An antibody Fv against an actinomycete RidA family protein

The surface that this Fv covered on its target, a RidA family protein from Actinomycetes, was built mostly from loops. Hydrophobic side chains lay among glycines and alanines that left backbone accessible, with several acidic residues around them. Every structure here is a model, and each effect on binding comes from a calculated interface score rather than an experiment.

Target sequence: MTLPFSTYRRAGNLVFLSGDVGFDKNGELVAGGLAAETTQTLANIDTKLQDLGLGLADVVSLTCYVTDITDKATMDGAYLEAFQGLPLPTRTTIEVSALPAGLSLEITAVAFDTGR

Starting Fv: VH: EVQLVESGPALVKPTQTLTLTCSFSGFSLDTEGLRISWIRQPPGKALEWLALILYYRGKNYITYSSSLKTRLTISKDTSKSQVVLTMTNMDPVDTATYYCARDTTSPSSSSRGLGLWGRGTLVTVSS VL: QPVLTQPPSASGTPGQRVTISCSGSSSNIGKKGVSWYQQVPGTAPKLLIYGNKPYDSGVPDRFSGSKSATSASLAISGLQSEDEADYYCAAPDKLNPFQTVFGGGTKLTVL

The predicted pose of the binder on its target:
Amino acid sequence: MTLPFSTYRRAGNLVFLSGDVGFDKNGELVAGGLAAETTQTLANIDTKLQDLGLGLADVVSLTCYVTDITDKATMDGAYLEAFQGLPLPTRTTIEVSALPAGLSLEITAVAFDTGR
Amino acid sequence: EVQLVESGPALVKPTQTLTLTCSFSGFSLDTEGLRISWIRQPPGKALEWLALILYYRGKNYITYSSSLKTRLTISKDTSKSQVVLTMTNMDPVDTATYYCARDTTSPSSSSRGLGLWGRGTLVTVSS
Amino acid sequence: QPVLTQPPSASGTPGQRVTISCSGSSSNIGKKGVSWYQQVPGTAPKLLIYGNKPYDSGVPDRFSGSKSATSASLAISGLQSEDEADYYCAAPDKLNPFQTVFGGGTKLTVL
Repeated sequence: MTLPFSTYRRAGNLVFLSGDVGFDKNGELVAGGLAAETTQTLANIDTKLQDLGLGLADVVSLTCYVTDITDKATMDGAYLEAFQGLPLPTRTTIEVSALPAGLSLEITAVAFDTGR
Repeated sequence: EVQLVESGPALVKPTQTLTLTCSFSGFSLDTEGLRISWIRQPPGKALEWLALILYYRGKNYITYSSSLKTRLTISKDTSKSQVVLTMTNMDPVDTATYYCARDTTSPSSSSRGLGLWGRGTLVTVSS
Repeated sequence: QPVLTQPPSASGTPGQRVTISCSGSSSNIGKKGVSWYQQVPGTAPKLLIYGNKPYDSGVPDRFSGSKSATSASLAISGLQSEDEADYYCAAPDKLNPFQTVFGGGTKLTVL
């Protein structure tokens, strides 16, 4: 159960989250490809933020790592649905040669806590 | 030095439950990103992937073949260096050589390369 | 379900170059290509090609891989009698990258 990294770290009002991926609450990779993985990854980030009294609305920056950039439009669709009605964070999307455990997508987030 | 060895019954009667064990030596089953798969091959037919167990960030994650999911269970015992596959309600069409395999290309790689295989164990399902 | 299609058989004479194809959607083949396995009858499969590259230094230089958007090829140059075997391609599934899809296999005969 001991991980070699923190789930989050605070630096002033900034909250830096470790990367998250598309595993559901039962530990299974969600079915439905990159769209479903994007939705689940953002839900997992939101859940971590809710434990801190925050939510996706408080995310100021995302970095998205994918193993196939040609499928970016699929990620974008699910991403925009998850942020529907919320301010959009800054975002960088990068194709990488590999992600841990053979995953297709990982997202890191930085949130801003204005006094919570 | 690094080895995988399958063990289990050579003969199973229809409707019985098959239990297969893959025993490992030369590495830890709690290696970050490690994937162990079960594959079968009916006589004279193609390879068919059955299940995978993945160790990632201190937890085990499991995936089964969609067509066989209701019949399969995979588990891991790191202290015994074993991975176990159980398959319920065996039928003569399940007669096959069963293999366990490890992805030895890279624990952190997204690529799928089964670099280390056991020798396989033939399971015959017959009355 | 996505399928990887291979010709059921191939043949060549010693010294020739032979290719074995593996066709699927771009999502099965992906940017990483496929893995290729050699299986001598009665033995376990052996990984030859990983990500279009030889798996390790134990794979003879005459084996090579290549790919396009929807297909991959295993090439064997300088064909030898011991190359007579079954050859399988494999790739991750599009909808669940933890699942592996195998091709149907190609029986290579050395004449």

Numbering runs sequentially along each chain. Binder residues are marked VH or VL, and their contact partners all belong to the target. At the outset, CDR-H2 lay against target F23, P100, A101 and L103 and reached across to L3, F5 and E106, while CDR-L3 covered target L29, G32 and G33 and also met F23 and L103. Each variant was compared with the parent sequence, meaning the best design up to that point.

VH L54→F was predicted to bind much worse. The leucine, in CDR-H2, had rested on target A101, and with phenylalanine no reliable pose emerged. A rigid ring may have been too bulky for a position so close to the target loop.

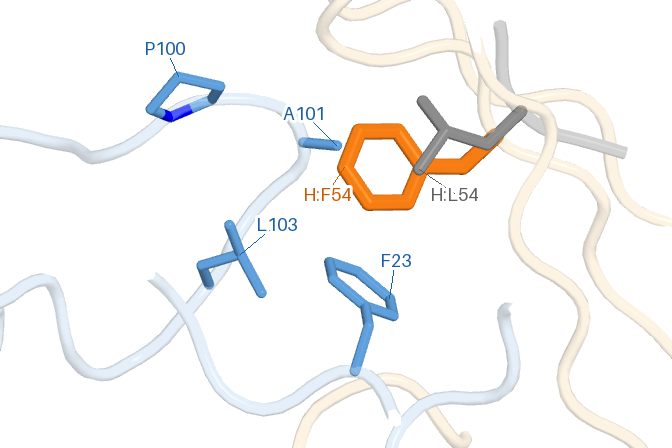
VH L54→F near target F23, P100, A101 and L103, with the old side chain gray, the new one orange and target residues blue. Each close-up shows one of several predicted models, with close polar atoms joined by dashes; a bond that most other predictions lack is treated as absent in the text.

With VH Y56→S, computed binding went down sharply. This CDR-H2 tyrosine had spread over target F23, P100, A101 and L103, and the serine variant could not be placed with confidence. Serine was probably too small and polar to cover that hydrophobic patch.

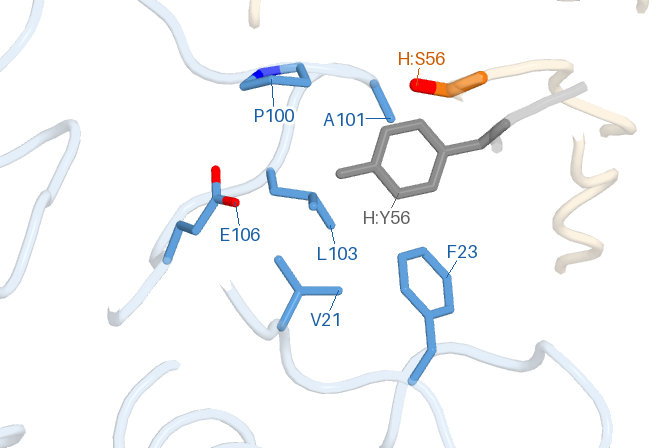
VH Y56→S with target V21, F23, P100, A101, L103 and E106.

VL P54→K was predicted to be neutral, and the proline stayed. Neither side chain at this CDR-L2 position made a consistent contact with the target, so the added charge had no evident partner.

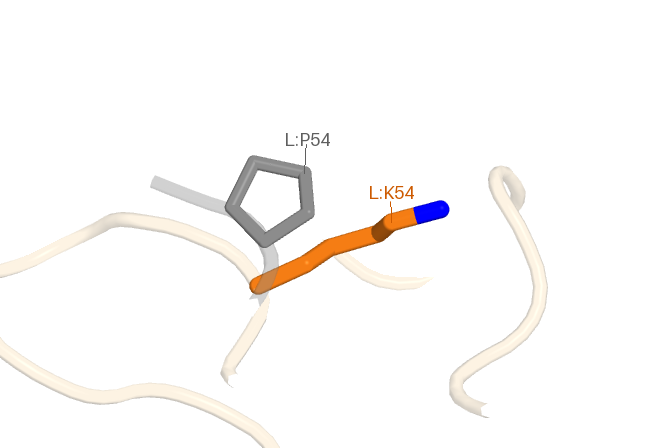
VL P54→K, with no target residue near enough to draw.

Predicted affinity decreased steeply with VL F98→N. From CDR-L3, the phenylalanine had lain against target F23, L29 and L103, bridging separate stretches of the chain. The variant had no dependable pose, likely because a short amide could not replace the ring among three hydrophobic partners.

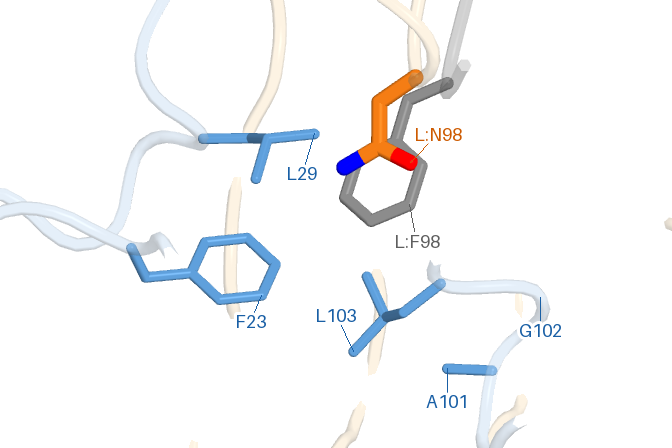
VL F98→N beside target F23, L29, A101, G102 and L103.

VH R57→G was inferior by the score. The CDR-H2 arginine had leaned on target L3 and F5, hydrogen-bonded to the G19 backbone and formed a salt bridge with E106. Glycine offers neither the long aliphatic stem nor the charged tip, which plausibly explains the decline, and its pose was uncertain.

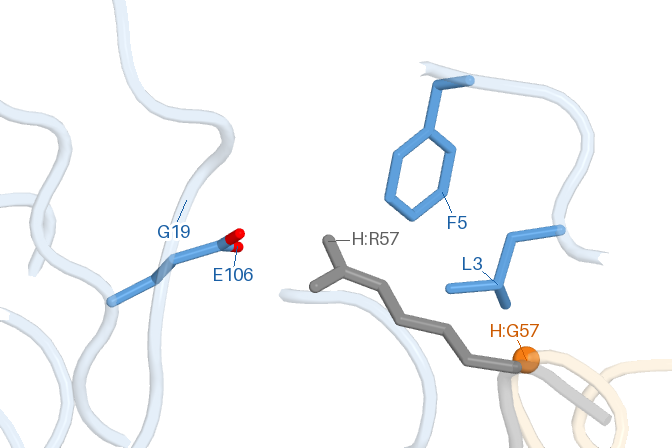
VH R57→G with target L3, F5, G19 and E106.

VL P97→I was predicted to bind far better and was carried forward. Proline at this CDR-L3 position had contacted only target L29, whereas isoleucine kept L29 and added L103 and S104. The branched side chain apparently extended the hydrophobic cluster around VL F98, though releasing proline's hold on the backbone may also have helped.

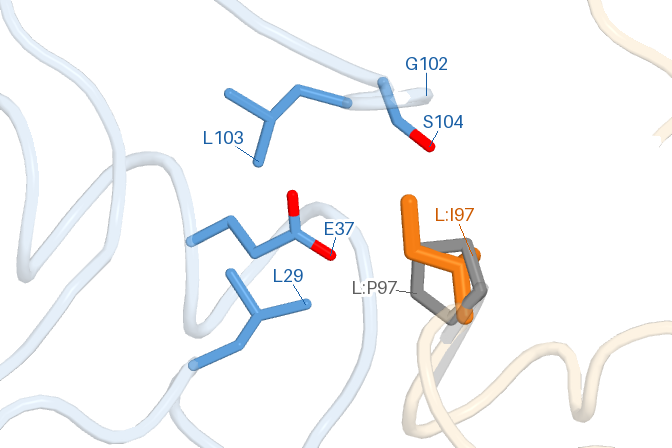
VL P97→I among target L29, E37, G102, L103 and S104.

On that parent sequence, VH P107→G + VL K32→R + VL N96→L proved strongly deleterious in the prediction. VH P107 in CDR-H3 had made no persistent contact, VL K32 in CDR-L1 had hydrogen-bonded to target T67, and VL N96 in CDR-L3 had grazed L29. With no trustworthy pose, a loosened loop, a disturbed hydrogen bond and a poorly fitting leucine could not be told apart.

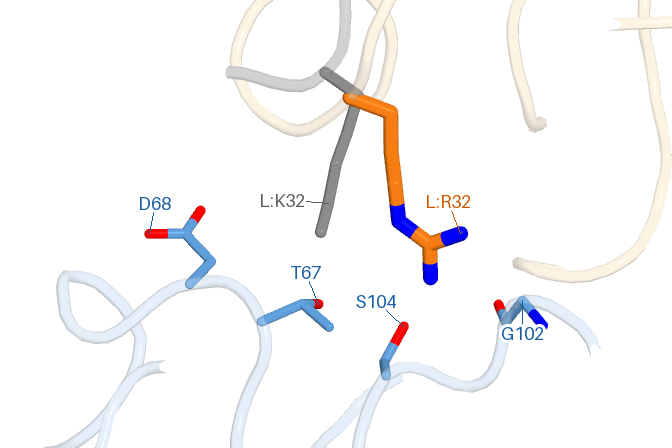
VL K32→R, with the variant laid onto the earlier pose, near target T67, D68, G102 and S104.

Computed binding went down with VH L54→Q. In this parent sequence the leucine met both target F23 and A101, but glutamine only brushed A101. Taken with the phenylalanine result, this suggested a site needing a nonpolar side chain of moderate size.

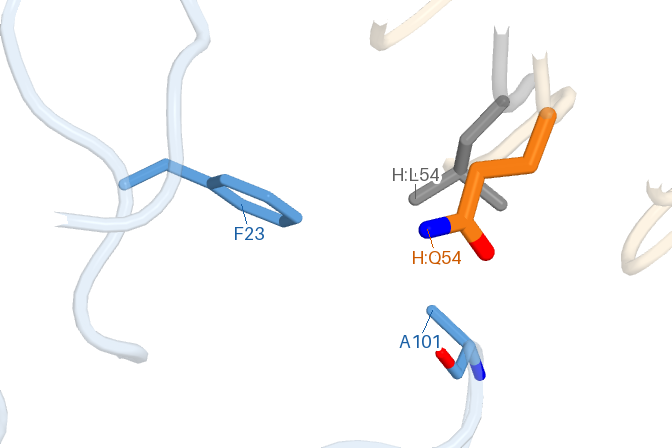
VH L54→Q next to target F23 and A101.

VH G33→Q + VH Y55→W + VH Y56→S was far inferior by the score. VH G33 in CDR-H1 and VH Y55 in CDR-H2 had only skimmed target A101 and M1, respectively, while VH Y56 had covered F23, A101 and L103. No convincing pose was found. The serine had been costly alone and might account for the drop, so little could be concluded about the other two mutations.

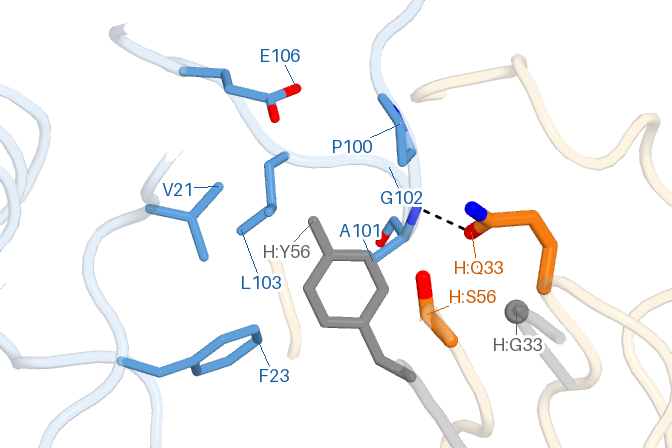
VH Y56→S and VH G33→Q with target V21, F23, P100, A101, G102, L103 and E106.

VH Y55→F left predicted affinity essentially unchanged and was not kept. The tyrosine's faint contact with target M1 disappeared, and phenylalanine found no regular partner. The hydroxyl seemed to contribute little.

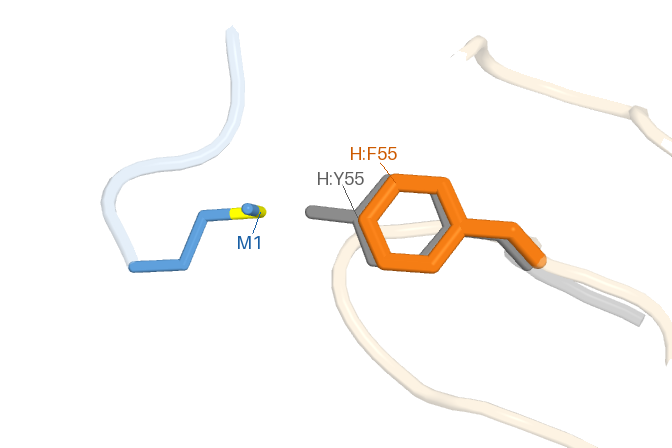
VH Y55→F near target M1.

Predicted affinity increased with VH G33→E, which entered the parent sequence. Where glycine had hardly reached target A101, glutamate lay against P100 and A101 and hydrogen-bonded to the A101 backbone. A carboxylate can accept a bond from an exposed backbone amide, and the new contacts seemingly outweighed two losses, VH Y56 against target L103 and VL I97 against S104.

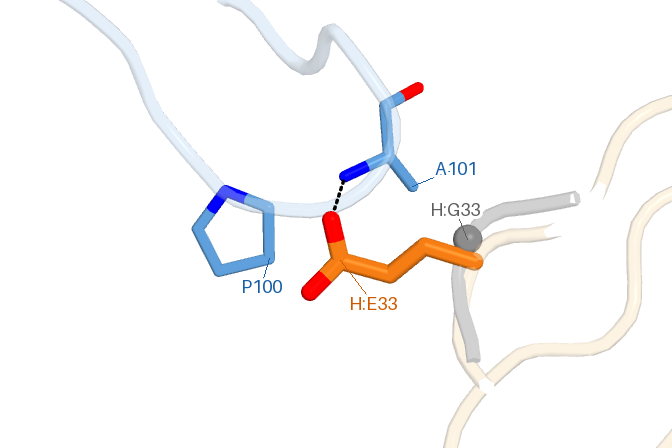
VH G33→E beside target P100 and A101.

VH L54→E + VL L95→W + VL I97→A was predicted to bind much worse. VH L54 had sat on target A101. VL L95 in CDR-L3 had rested on G32 and made backbone hydrogen bonds with G32 and G33, while VL I97 now touched L29, G102 and S104 only lightly. The variant had no reliable pose. A charge at VH 54 and a shortened VL 97 both ran against earlier trends, but none of the three mutations was tested alone.

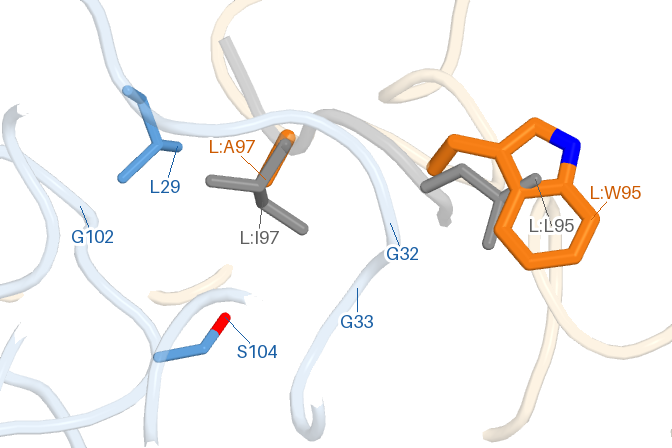
VL L95→W and VL I97→A, with the variant laid onto the earlier pose, near target L29, G32, G33, G102 and S104.

VH R35→I was superior by the score and was retained. The CDR-H1 arginine had hydrogen-bonded to the backbone of target A101, which isoleucine merely grazed, so the direct contacts did not explain the gain. The neighbors shifted, however. VH L54 gained target F23, VH Y55 gained M1 and VH Y56 gained V21, while VH E33 and VH Y56 stopped packing against A101. Perhaps the shorter, uncharged side chain let CDR-H2 settle more favorably.

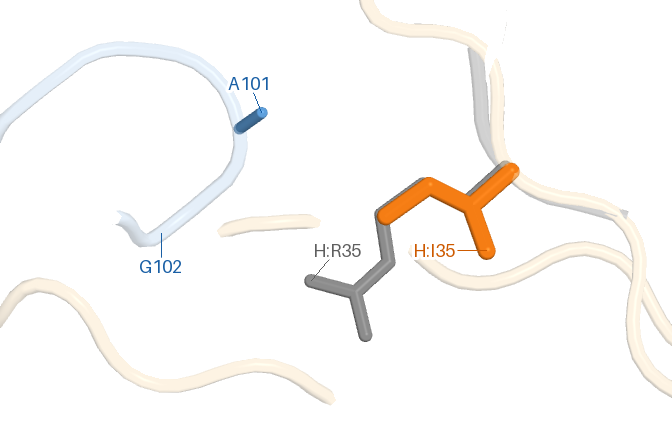
VH R35→I with target A101 and G102.

For VH Y56→L, computed binding held about level, and the tyrosine remained. The ring had pressed on target V21, F23 and L103, whereas leucine made only light contact with F23, P100 and L103. VH Y55 also lost target M1, and VH R57 lost L3 and its bond to G19. The contacts did not explain why these losses cost so little, but the contrast with serine suggested that hydrophobic bulk mattered more here than aromaticity.

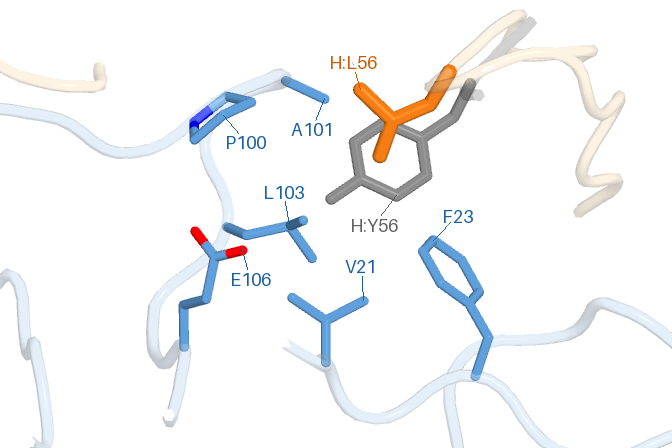
VH Y56→L among target V21, F23, P100, A101, L103 and E106.

VH S108→H made no appreciable difference to the score and was left behind. Both serine and histidine at this CDR-H3 position just skirted target S97, so the larger side chain appeared to find nothing further to engage.

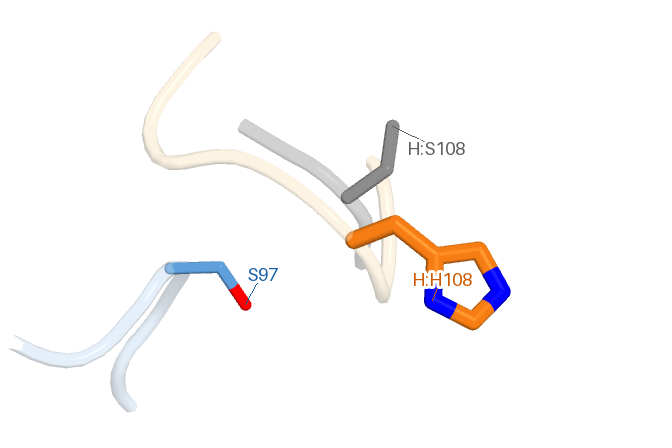
VH S108→H near target S97.

VH Y56→F + VL L95→Y + VL N96→H was predicted to be beneficial, and all three mutations were adopted. VH F56 kept the tyrosine's contacts with target V21, F23 and L103 and added P100 and A101. VL Y95 preserved the leucine's packing on G32 and backbone bonds to G32 and G33. VL H96, replacing an asparagine that had scarcely met L29, lay against L29 and A31 and hydrogen-bonded to the L29 backbone. Meanwhile VH S110 lost target A98, and VL K94 lost a salt bridge with D71. Broader nonpolar coverage and the new hydrogen bond were both plausible sources of the gain, but no single mutation could be credited.

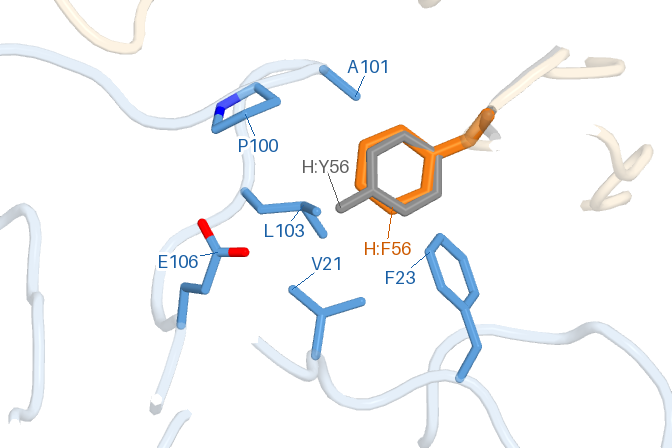
VH Y56→F with target V21, F23, P100, A101, L103 and E106.

VH I35→R was predicted to bind worse, so the isoleucine stayed. Arginine turned a slight touch on target A101 back into a hydrogen bond to its backbone, but VH L54 lost F23. This mirrored the earlier exchange and suggested that, with VH E33 present, the bond was worth less than the packing nearby.

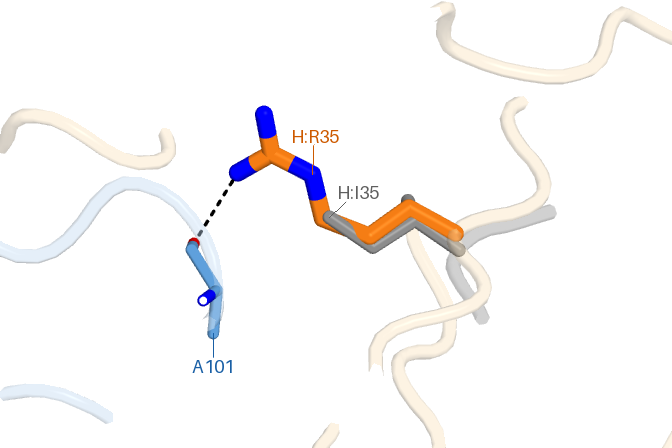
VH I35→R beside target A101.

The best design overall carried VH G33→E + VH R35→I + VH Y56→F + VL L95→Y + VL N96→H + VL P97→I. It was predicted to bind far better than the starting Fv, with a confidently modelled interface.

Final Fv: VH: EVQLVESGPALVKPTQTLTLTCSFSGFSLDTEELIISWIRQPPGKALEWLALILYFRGKNYITYSSSLKTRLTISKDTSKSQVVLTMTNMDPVDTATYYCARDTTSPSSSSRGLGLWGRGTLVTVSS VL: QPVLTQPPSASGTPGQRVTISCSGSSSNIGKKGVSWYQQVPGTAPKLLIYGNKPYDSGVPDRFSGSKSATSASLAISGLQSEDEADYYCAAPDKYHIFQTVFGGGTKLTVL

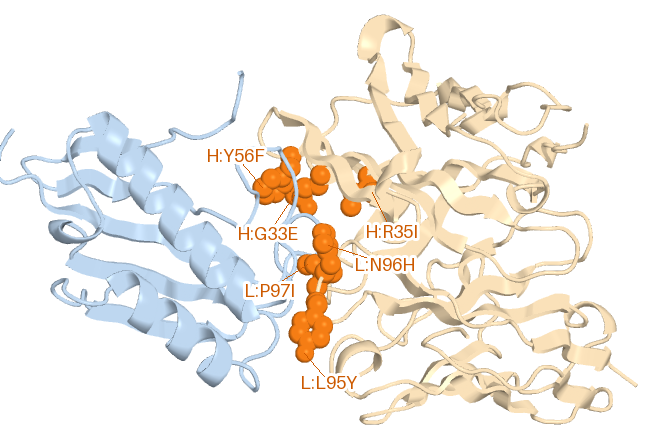
The whole final complex, with the target pale blue, the binder pale orange and side chains that differ from the start as orange spheres.

The predictions favored, above all, nonpolar coverage of target F23, L29 and L103 and the adjoining P100 and A101. That meant a leucine-sized side chain at VH 54, a substantial hydrophobic one at VH 56, phenylalanine at VL 98 and isoleucine at VL 97. Around this core, they favored glutamate at VH 33 to meet the target A101 backbone, accompanied by isoleucine rather than arginine at VH 35, and arginine at VH 57 to span target L3, F5, G19 and E106. VL Y95 and VL H96 suited the target loop from L29 to G33, though their support came only from a combined variant. Salt bridges from VH K69 to target E28 and VL K31 to target E95 persisted but were never probed.

The mutations tried at VL 54, VH 55 and VH 108 alone offered little. What the predictions argued against was a small polar residue at VH 56 or VL 98, a bulky ring or polar side chain at VH 54, and stripping the side chain from VH 57.